# Designing a minibinder for Mycoplasmopsis felis FMN-dependent NADH-azoreductase

Target sequence: MNTTHSETYLTKNNIPNYWNEIDADFWINKLKETDLLILSSSMVNFASPVVVKNFIDSICVADKTFSYKYSKKGDAIGLLTNLSVILITSQGAPEGWYQWGNHKEWLKGTFKFLGAKSIKTLSIDGTKVKPISDIKPIQYAQDIKEKLIELIK

Starting binder sequence: SRRREALERRIEEELFLAVLKLFQLSRVDDSSPEEVMRRKQFFVVLIVLRSRDDDDRRELEIFRERERER

A model of the two together, with the target as the first chain:
Amino acid sequence: MNTTHSETYLTKNNIPNYWNEIDADFWINKLKETDLLILSSSMVNFASPVVVKNFIDSICVADKTFSYKYSKKGDAIGLLTNLSVILITSQGAPEGWYQWGNHKEWLKGTFKFLGAKSIKTLSIDGTKVKPISDIKPIQYAQDIKEKLIELIK
Amino acid sequence: SRRREALERRIEEELFLAVLKLFQLSRVDDSSPEEVMRRKQFFVVLIVLRSRDDDDRRELEIFRERERER
Repeated sequence: MNTTHSETYLTKNNIPNYWNEIDADFWINKLKETDLLILSSSMVNFASPVVVKNFIDSICVADKTFSYKYSKKGDAIGLLTNLSVILITSQGAPEGWYQWGNHKEWLKGTFKFLGAKSIKTLSIDGTKVKPISDIKPIQYAQDIKEKLIELIK
Repeated sequence: SRRREALERRIEEELFLAVLKLFQLSRVDDSSPEEVMRRKQFFVVLIVLRSRDDDDRRELEIFRERERER
């Protein structure tokens, strides 16, 4: 049964049909009832992980989470105006080292497009480069504990 | 309220663990393609807070992405 546990996680059938088979209505309805979404994700190869991209693809649906019907300029208007978002991201390189590698900005832009009323971010950057690379993970988390407390207030 | 304070403490704990995990994941050496796929494709945590009624009650749901086990 080797194929079932991977396919059950990503789709009910297979990857090529993922978009049509994901329970998009479940996630969209859940987000419409959500006050705060906290999404944590590392950057992988200059972008968000595949599972994060799949989540984003499932919730960006015309006339459900954004719409052109209310636009005066022809751009989309986001419909998730109930939603506050906190994005916690990490990357090995310091911020700005690769202009194309800024998955935090992609995530921020996406939730702004969807109409989120508030987006806060905390970025853990440069973990492979001194001086951050010299800091133990537990110590780093303790050093920013007050920032974490402030994010959820 | 005691419920709100408990919820905030639970969220603080999850954020702390998320930071720890994200820091570690961003430092993984790419010594093999299999190891890269296993370690760098972890999407760590999706935390959802929802109102259950018109009160200030909120319910915490945590969706973890850790099914990439062998």

All structures and outcomes here are predictions from a structural model, and none has been verified by experiment.

## The binder's tail, first helix and first strand

Candidate 1. Does changing binder Glu67 to Arg improve binding, or is it a liability?

Result: Neither; it is predicted to be neutral. The charge reverses, but neither side chain makes lasting contact with the target from this tail position. The parent sequence, meaning the best design so far, remains the starting one.

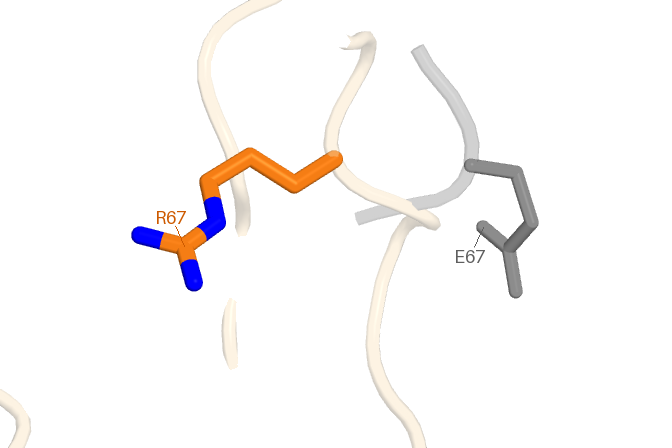
Glu67 to Arg, with the old binder overlaid on the new pose; old side chains are gray, new ones orange and target residues blue, though none is near enough to appear here. In every panel, a dashed line is a polar contact in that particular model; the text follows the consensus of the predictions, so the two can differ.

Candidate 2. Would Phe16 to Ile together with Phe23 to Met tighten or loosen the binder's grip?

Result: Neither, likely, so the parent stays. In the first helix, Phe16 rests on target Ile138, Ala141 and Gln142, whereas Ile only grazes the surface. Met23 keeps target Ile124, Pro137 and Tyr140 but gives up Thr127 and Ile132. A new salt bridge from binder Glu12 to target Lys145 may offset the thinner packing.

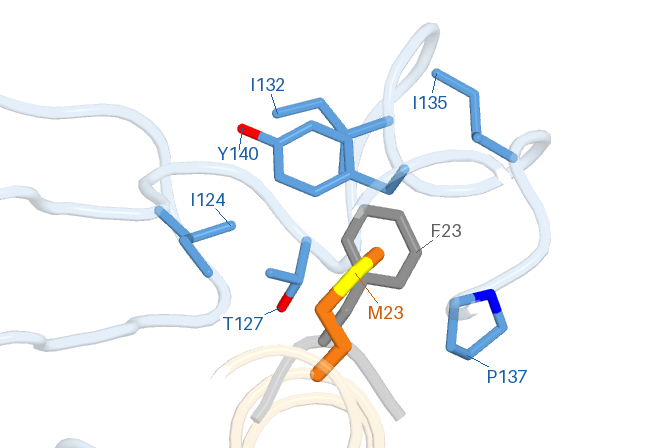
Phe23 to Met among target Ile124, Thr127, Ile132, Pro137 and Tyr140.

Candidate 3. Does Phe43 to Gln leave the binder's affinity intact?

Result: Yes, predicted affinity is about the same, and the parent is retained. Phe43, in the first strand, lies against target Leu39, Pro49, Val51 and Val52, while polar Gln merely brushes the target. The contacts do not explain why losing this hydrophobic packing costs so little.

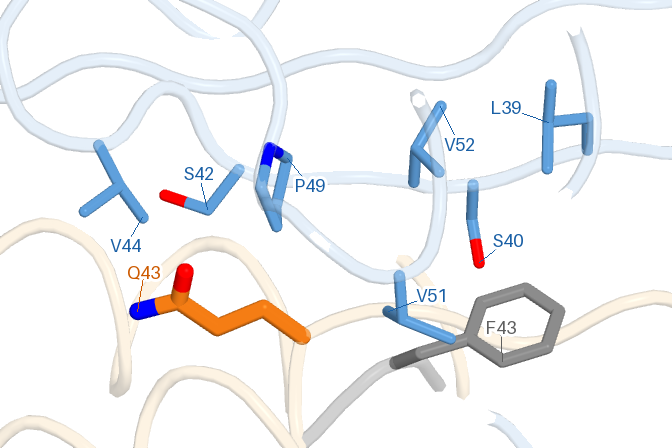
Phe43 to Gln near target Leu39, Pro49, Val51 and Val52.

Candidate 4. How does binder Ile47 to Phe affect the bound state?

Result: The modelled bound state is stabilised, and this becomes the parent sequence. Ile47, in the first strand, touches target Ile38 and pairs with its backbone. Phe47 instead settles among target Trp27, Lys30, Leu31, Thr34, Leu37 and Phe55. The change of partners suggests that the strand shifts, letting the ring fill a largely hydrophobic pocket.

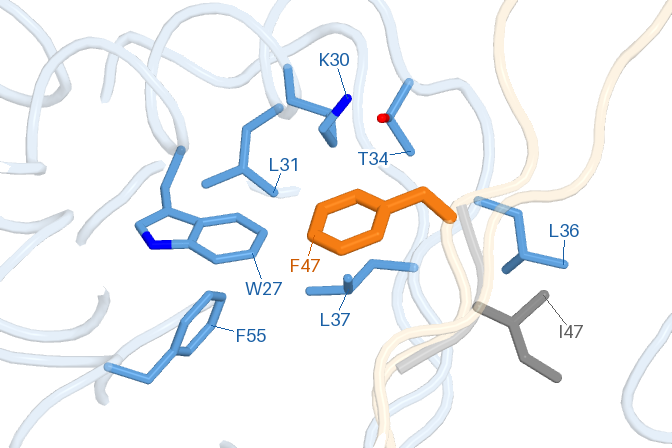
Ile47 to Phe by target Trp27, Leu31, Leu37 and Phe55, with the old binder overlaid on the new pose.

Candidate 5. With Ala18 to Leu, does the binder bind better or worse than the parent?

Result: Better, the model predicts, so Leu18 is carried forward. Ala in the first helix scarcely reaches target Ser40, whereas Leu packs against it, and binder Val44 gains a backbone hydrogen bond to the same serine. The longer side chain probably fills a gap while still suiting a helix.

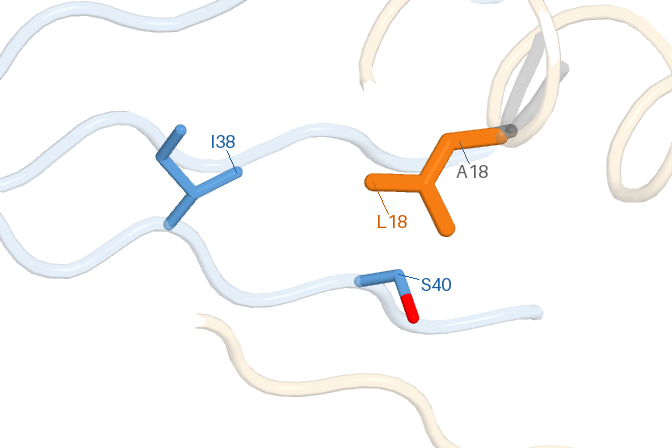
Ala18 to Leu beside target Ile38 and Ser40.

## The binder's strands and helix face

Candidate 6. Is binder Phe63 to Val a help or a liability?

Result: Neither; the prediction is neutral and the parent stands. In the second strand, Phe63 leans on target Lys30, while Val touches Trp27 instead. One modest contact seems to replace another.

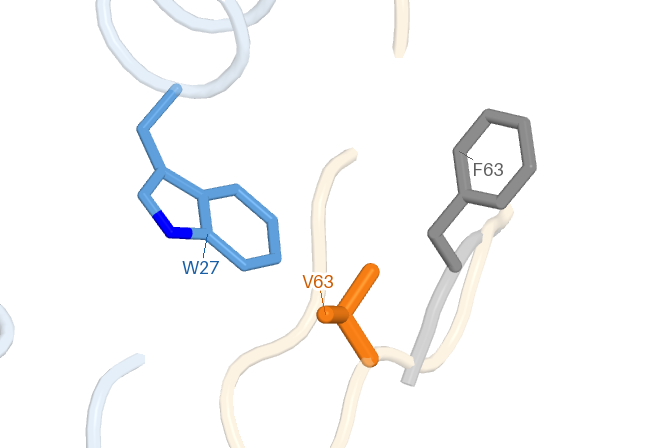
Phe63 to Val beside target Trp27, with the old binder overlaid on the new pose.

Candidate 7. Would binder Ile11 to Gly tighten or loosen the grip on the target?

Result: Loosen it greatly, according to the model, so Ile11 stays. Ile in the first helix packs against target Ile152, which Gly hardly reaches. Further away, binder Phe47 loses target Phe55. Glycine removes hydrophobic surface and also favors helices poorly, so the large penalty may reflect a less stable helix as well as lost packing.

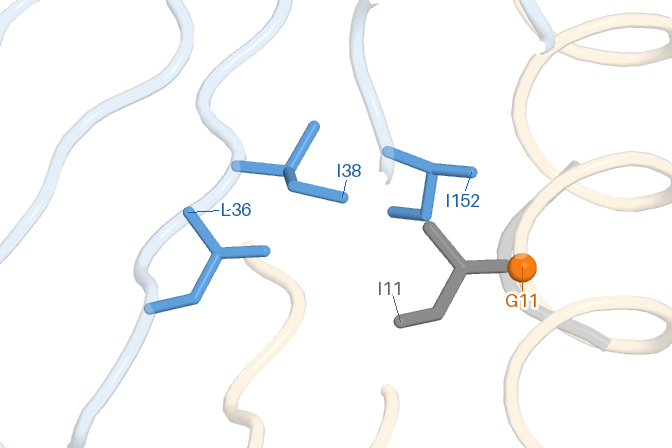
Ile11 to Gly near target Leu36, Ile38 and Ile152.

Candidate 8. Does Leu49 to Val preserve the binder's affinity?

Result: Yes, computed affinity is essentially intact, and the parent is unchanged. At the end of the first strand, both side chains only skim target Glu33, Thr34 and Asp35. There appears to be little packing to lose.

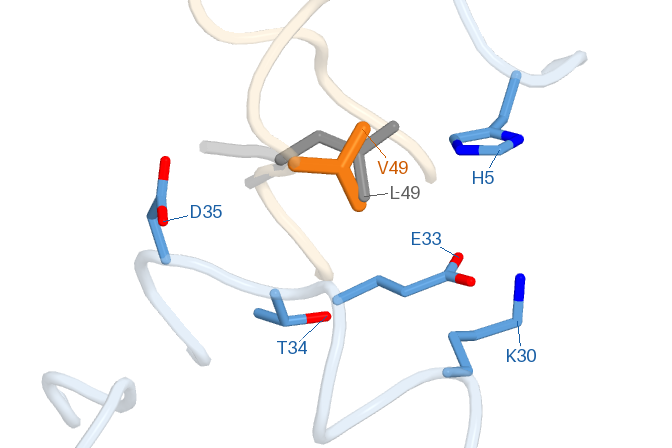
Leu49 to Val near target Glu33, Thr34 and Asp35.

Candidate 9. What do binder Val19 to Leu and Phe47 to Gly together do to the bound state?

Result: They are predicted to destabilise it, and neither is kept. Leu19 in the helix retains target Ile124, Ile144 and Leu148, but loses Val's contacts with Tyr140 and Ala141. Gly47 vacates the pocket lined by target Trp27, Leu31, Leu37 and Phe55. The empty pocket is a plausible cause, but the two effects cannot be separated.

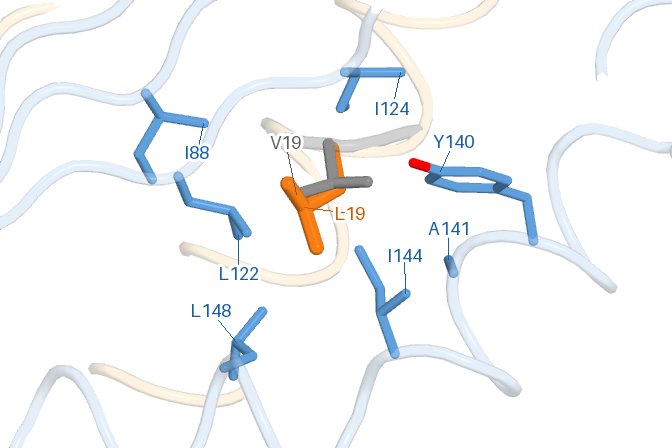
Val19 to Leu among target Ile124, Tyr140, Ala141, Ile144 and Leu148.

Candidate 10. Does Phe47 to Tyr leave the binder binding better or worse than the parent?

Result: Worse, by prediction, so Phe47 remains. Tyr leaves the pocket that Phe occupies, resting instead on target Leu36 and Ile38 and forming backbone hydrogen bonds with Asp35 and Leu36. The pocket probably accommodates the hydroxyl poorly, pushing the strand into another alignment.

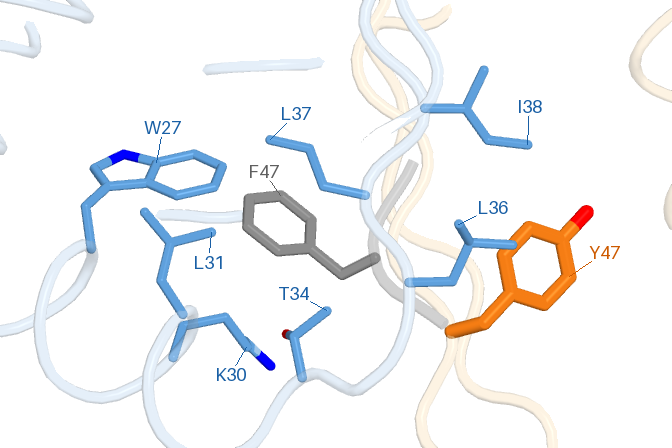
Phe47 to Tyr with target Trp27, Leu31, Leu36, Leu37 and Ile38.

## Around the target's Pro137, Ile152 and Trp27

Candidate 11. Does binder Leu20 to Tyr improve binding, or hinder it?

Result: Neither; it is modelled as neutral, and the parent keeps Leu. Both side chains extend from the first helix onto target Pro137 and Ile138. The larger ring finds no new partner, suggesting that Leu already covers the useful surface.

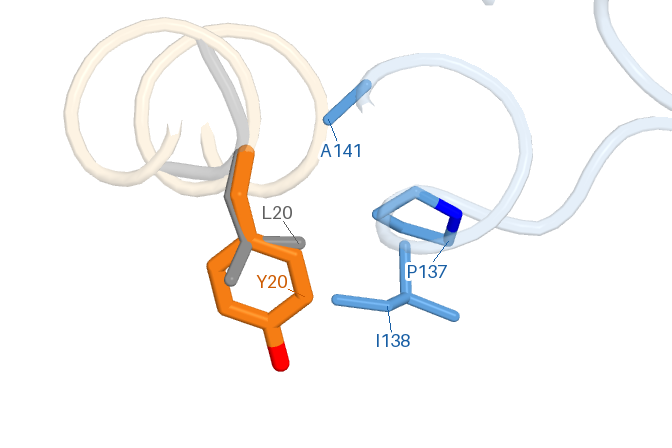
Leu20 to Tyr against target Pro137 and Ile138.

Candidate 12. Would Gln24 to Glu strengthen or weaken the binder's hold?

Result: Neither, likely, and Gln is retained. These similarly shaped side chains both rest on target Pro137 from the first helix. The added negative charge forms no salt bridge, which may explain the indifference.

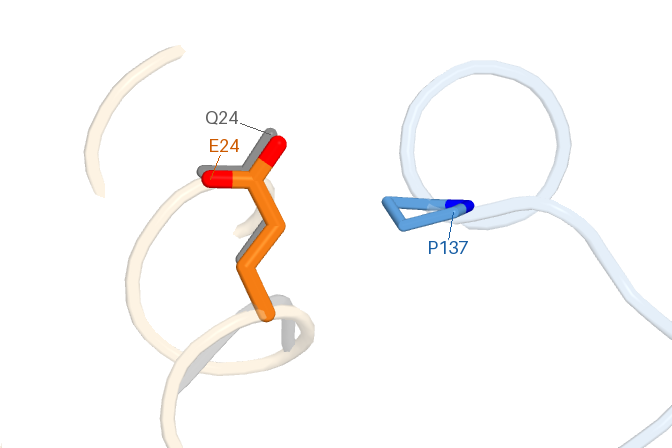
Gln24 to Glu beside target Pro137.

Candidate 13. Do Glu8 to Phe and Phe63 to Tyr together leave the binder's affinity as it is?

Result: No, predicted affinity increases, and both enter the parent sequence. Early in the first helix, Glu8 touches target Ile152, whereas Phe also covers Ile149 and Lys153. In the second strand, Tyr63 keeps target Lys30 and adds Thr8, Phe26 and Trp27. Broader aromatic packing at either site could account for the gain, so neither substitution can take the credit alone.

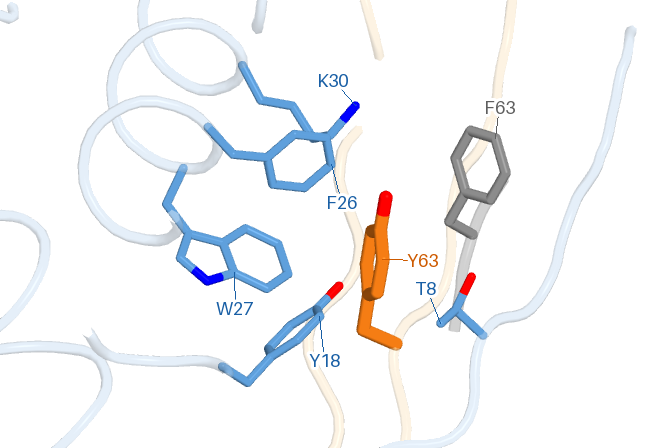
Phe63 to Tyr among target Thr8, Phe26, Trp27 and Lys30, with the old binder overlaid on the new pose.

Candidate 14. How would you characterise the impact of binder Phe23 to Leu on the bound state?

Result: The computed bound state is destabilised, so Phe23 stays. Leu keeps target Ile124, Pro137 and Tyr140 but loses Thr127 and Ile132, and neighboring binder Leu22 loses Ser40 and Ile124. Met23 gives up the same two contacts in candidate 2 without a net penalty, so their loss is an incomplete explanation. Leu's branched shape may fit less well, though Met appears in a different parent and with a second substitution.

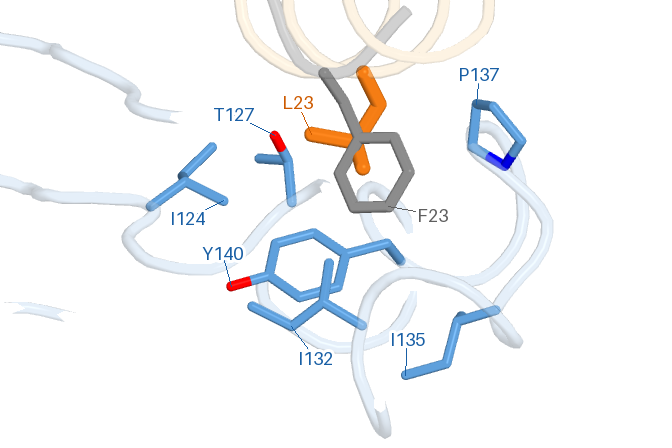
Phe23 to Leu among target Ile124, Thr127, Ile132, Pro137 and Tyr140.

Candidate 15. With Phe23 to Tyr and Glu59 to Arg, does the binder fare better or worse than the parent?

Result: Neither; predicted binding looks about equal, and the pair is not adopted. Tyr23 preserves Phe's packing and adds hydrogen bonds to the target backbone at Ile132 and Ile135, while binder Arg27 loses its own bond to Ile135. In the second strand, Arg59 rests on target Thr4, which Glu only grazes. The gains and losses may cancel.

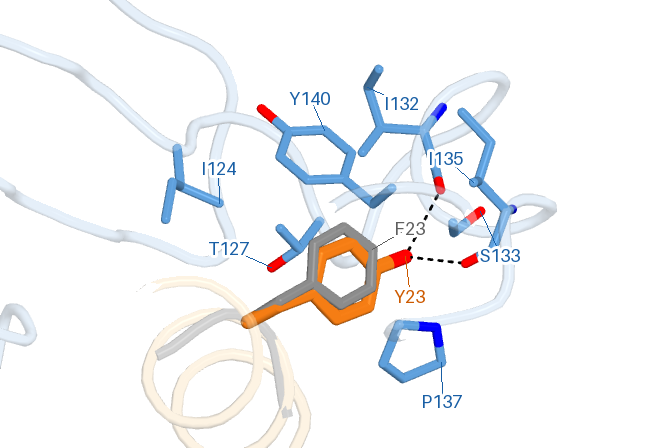
Phe23 to Tyr near target Ile124, Thr127, Ile132, Ile135 and Tyr140.

## The binder's loops and the end of its first helix

Candidate 16. Is binder Arg58 to Tyr an improvement or a liability?

Result: Neither; the model finds it neutral, and the parent stands. From the loop between the strands, Arg brushes target Thr3 and Thr4, and Tyr brushes Thr4 and Asp35. Such glancing contacts probably contribute little.

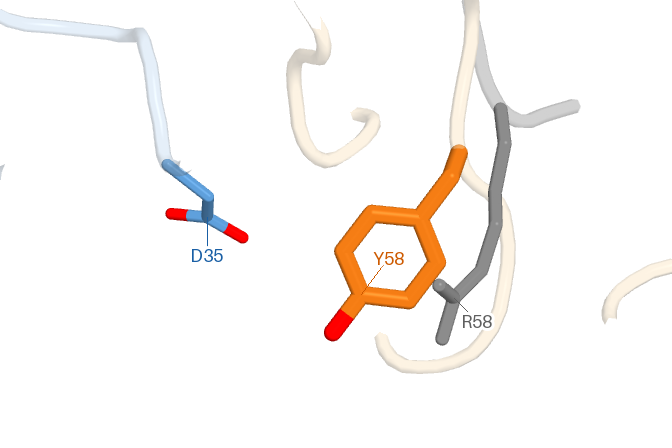
Arg58 to Tyr near target Asp35.

Candidate 17. Would binder Asp30 to Gln tighten or loosen the grip?

Result: Loosen it, the model predicts, so Asp30 is kept. In the loop after the first helix, Asp forms a salt bridge with target Lys128. Uncharged Gln trades this for a hydrogen bond to target Asn45, apparently a poor exchange. The negative charge may be especially useful because binder Arg39 also sits near that lysine.

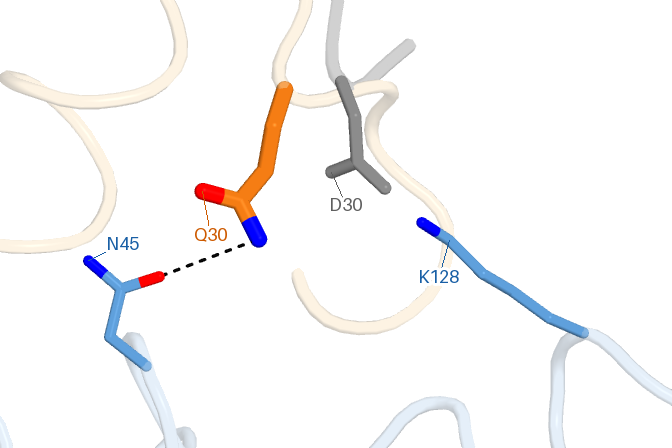
Asp30 to Gln with target Asn45 and Lys128.

Candidate 18. Does the binder's affinity hold steady with Arg57 to Phe?

Result: Yes, expected affinity is about unchanged, and the parent keeps Arg. This loop residue touches target Met1, while Phe finds no lasting partner. A contact with the very end of a chain, which is often mobile, may be worth little.

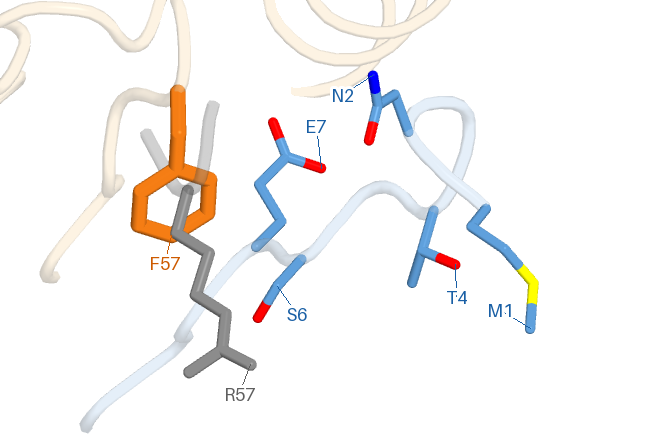
Arg57 to Phe near target Met1, Asn2 and Thr4.

Candidate 19. What does binder Ser26 to Asp do to the bound state?

Result: It is predicted to destabilise it, and Ser26 remains. Near the end of the first helix, Ser fits against target Gln91 and Thr127 and hydrogen bonds to the latter. Asp adds bonds to target Ser90 and the Gln91 backbone, but binder Val28 loses its backbone bond to target Lys128. Confining a charge here may cost more than the new bonds repay.

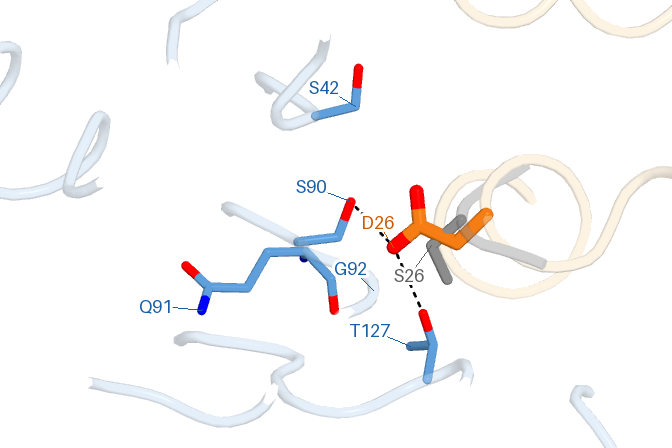
Ser26 to Asp among target Ser90, Gln91 and Thr127.

## What this target wants from a binder

The best design overall is candidate 13, predicted to bind far better than the start, with a confidently modelled interface. It carries Glu8 to Phe, Ala18 to Leu, Ile47 to Phe and Phe63 to Tyr.

Final binder sequence: SRRREALFRRIEEELFLLVLKLFQLSRVDDSSPEEVMRRKQFFVVLFVLRSRDDDDRRELEIYRERERER

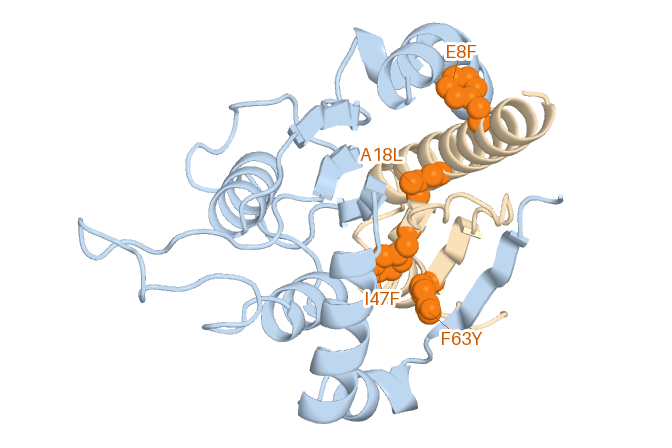
The whole final complex, with the target pale blue, the binder pale orange and side chains that differ from the start as orange spheres.

The predictions favor a binder helix with a continuous hydrophobic face: Ile11 against target Ile152, Leu18 against Ser40, Val19 near Ile124 and Leu148, and Phe23 between Ile124 and Pro137. At the helix's end they favor small, uncharged Ser26, followed in the loop by Asp30 opposite target Lys128.

They also favor binder strands that pair with the target's backbone, with Phe47 filling the pocket lined by target Trp27, Leu31, Leu37 and Phe55. The aromatics Phe8 and Tyr63 are supported only as a pair. The substitutions tried at binder positions 20, 24, 43, 49, 57, 58 and 67 make little predicted difference.

The model argues against Gly at binder position 11, Leu at 23, Asp at 26, Gln at 30, Tyr at 47, and Leu19 combined with Gly47. Here it tends to reward well-fitted nonpolar packing, while extra hydrogen bonds alone are no promise of a gain.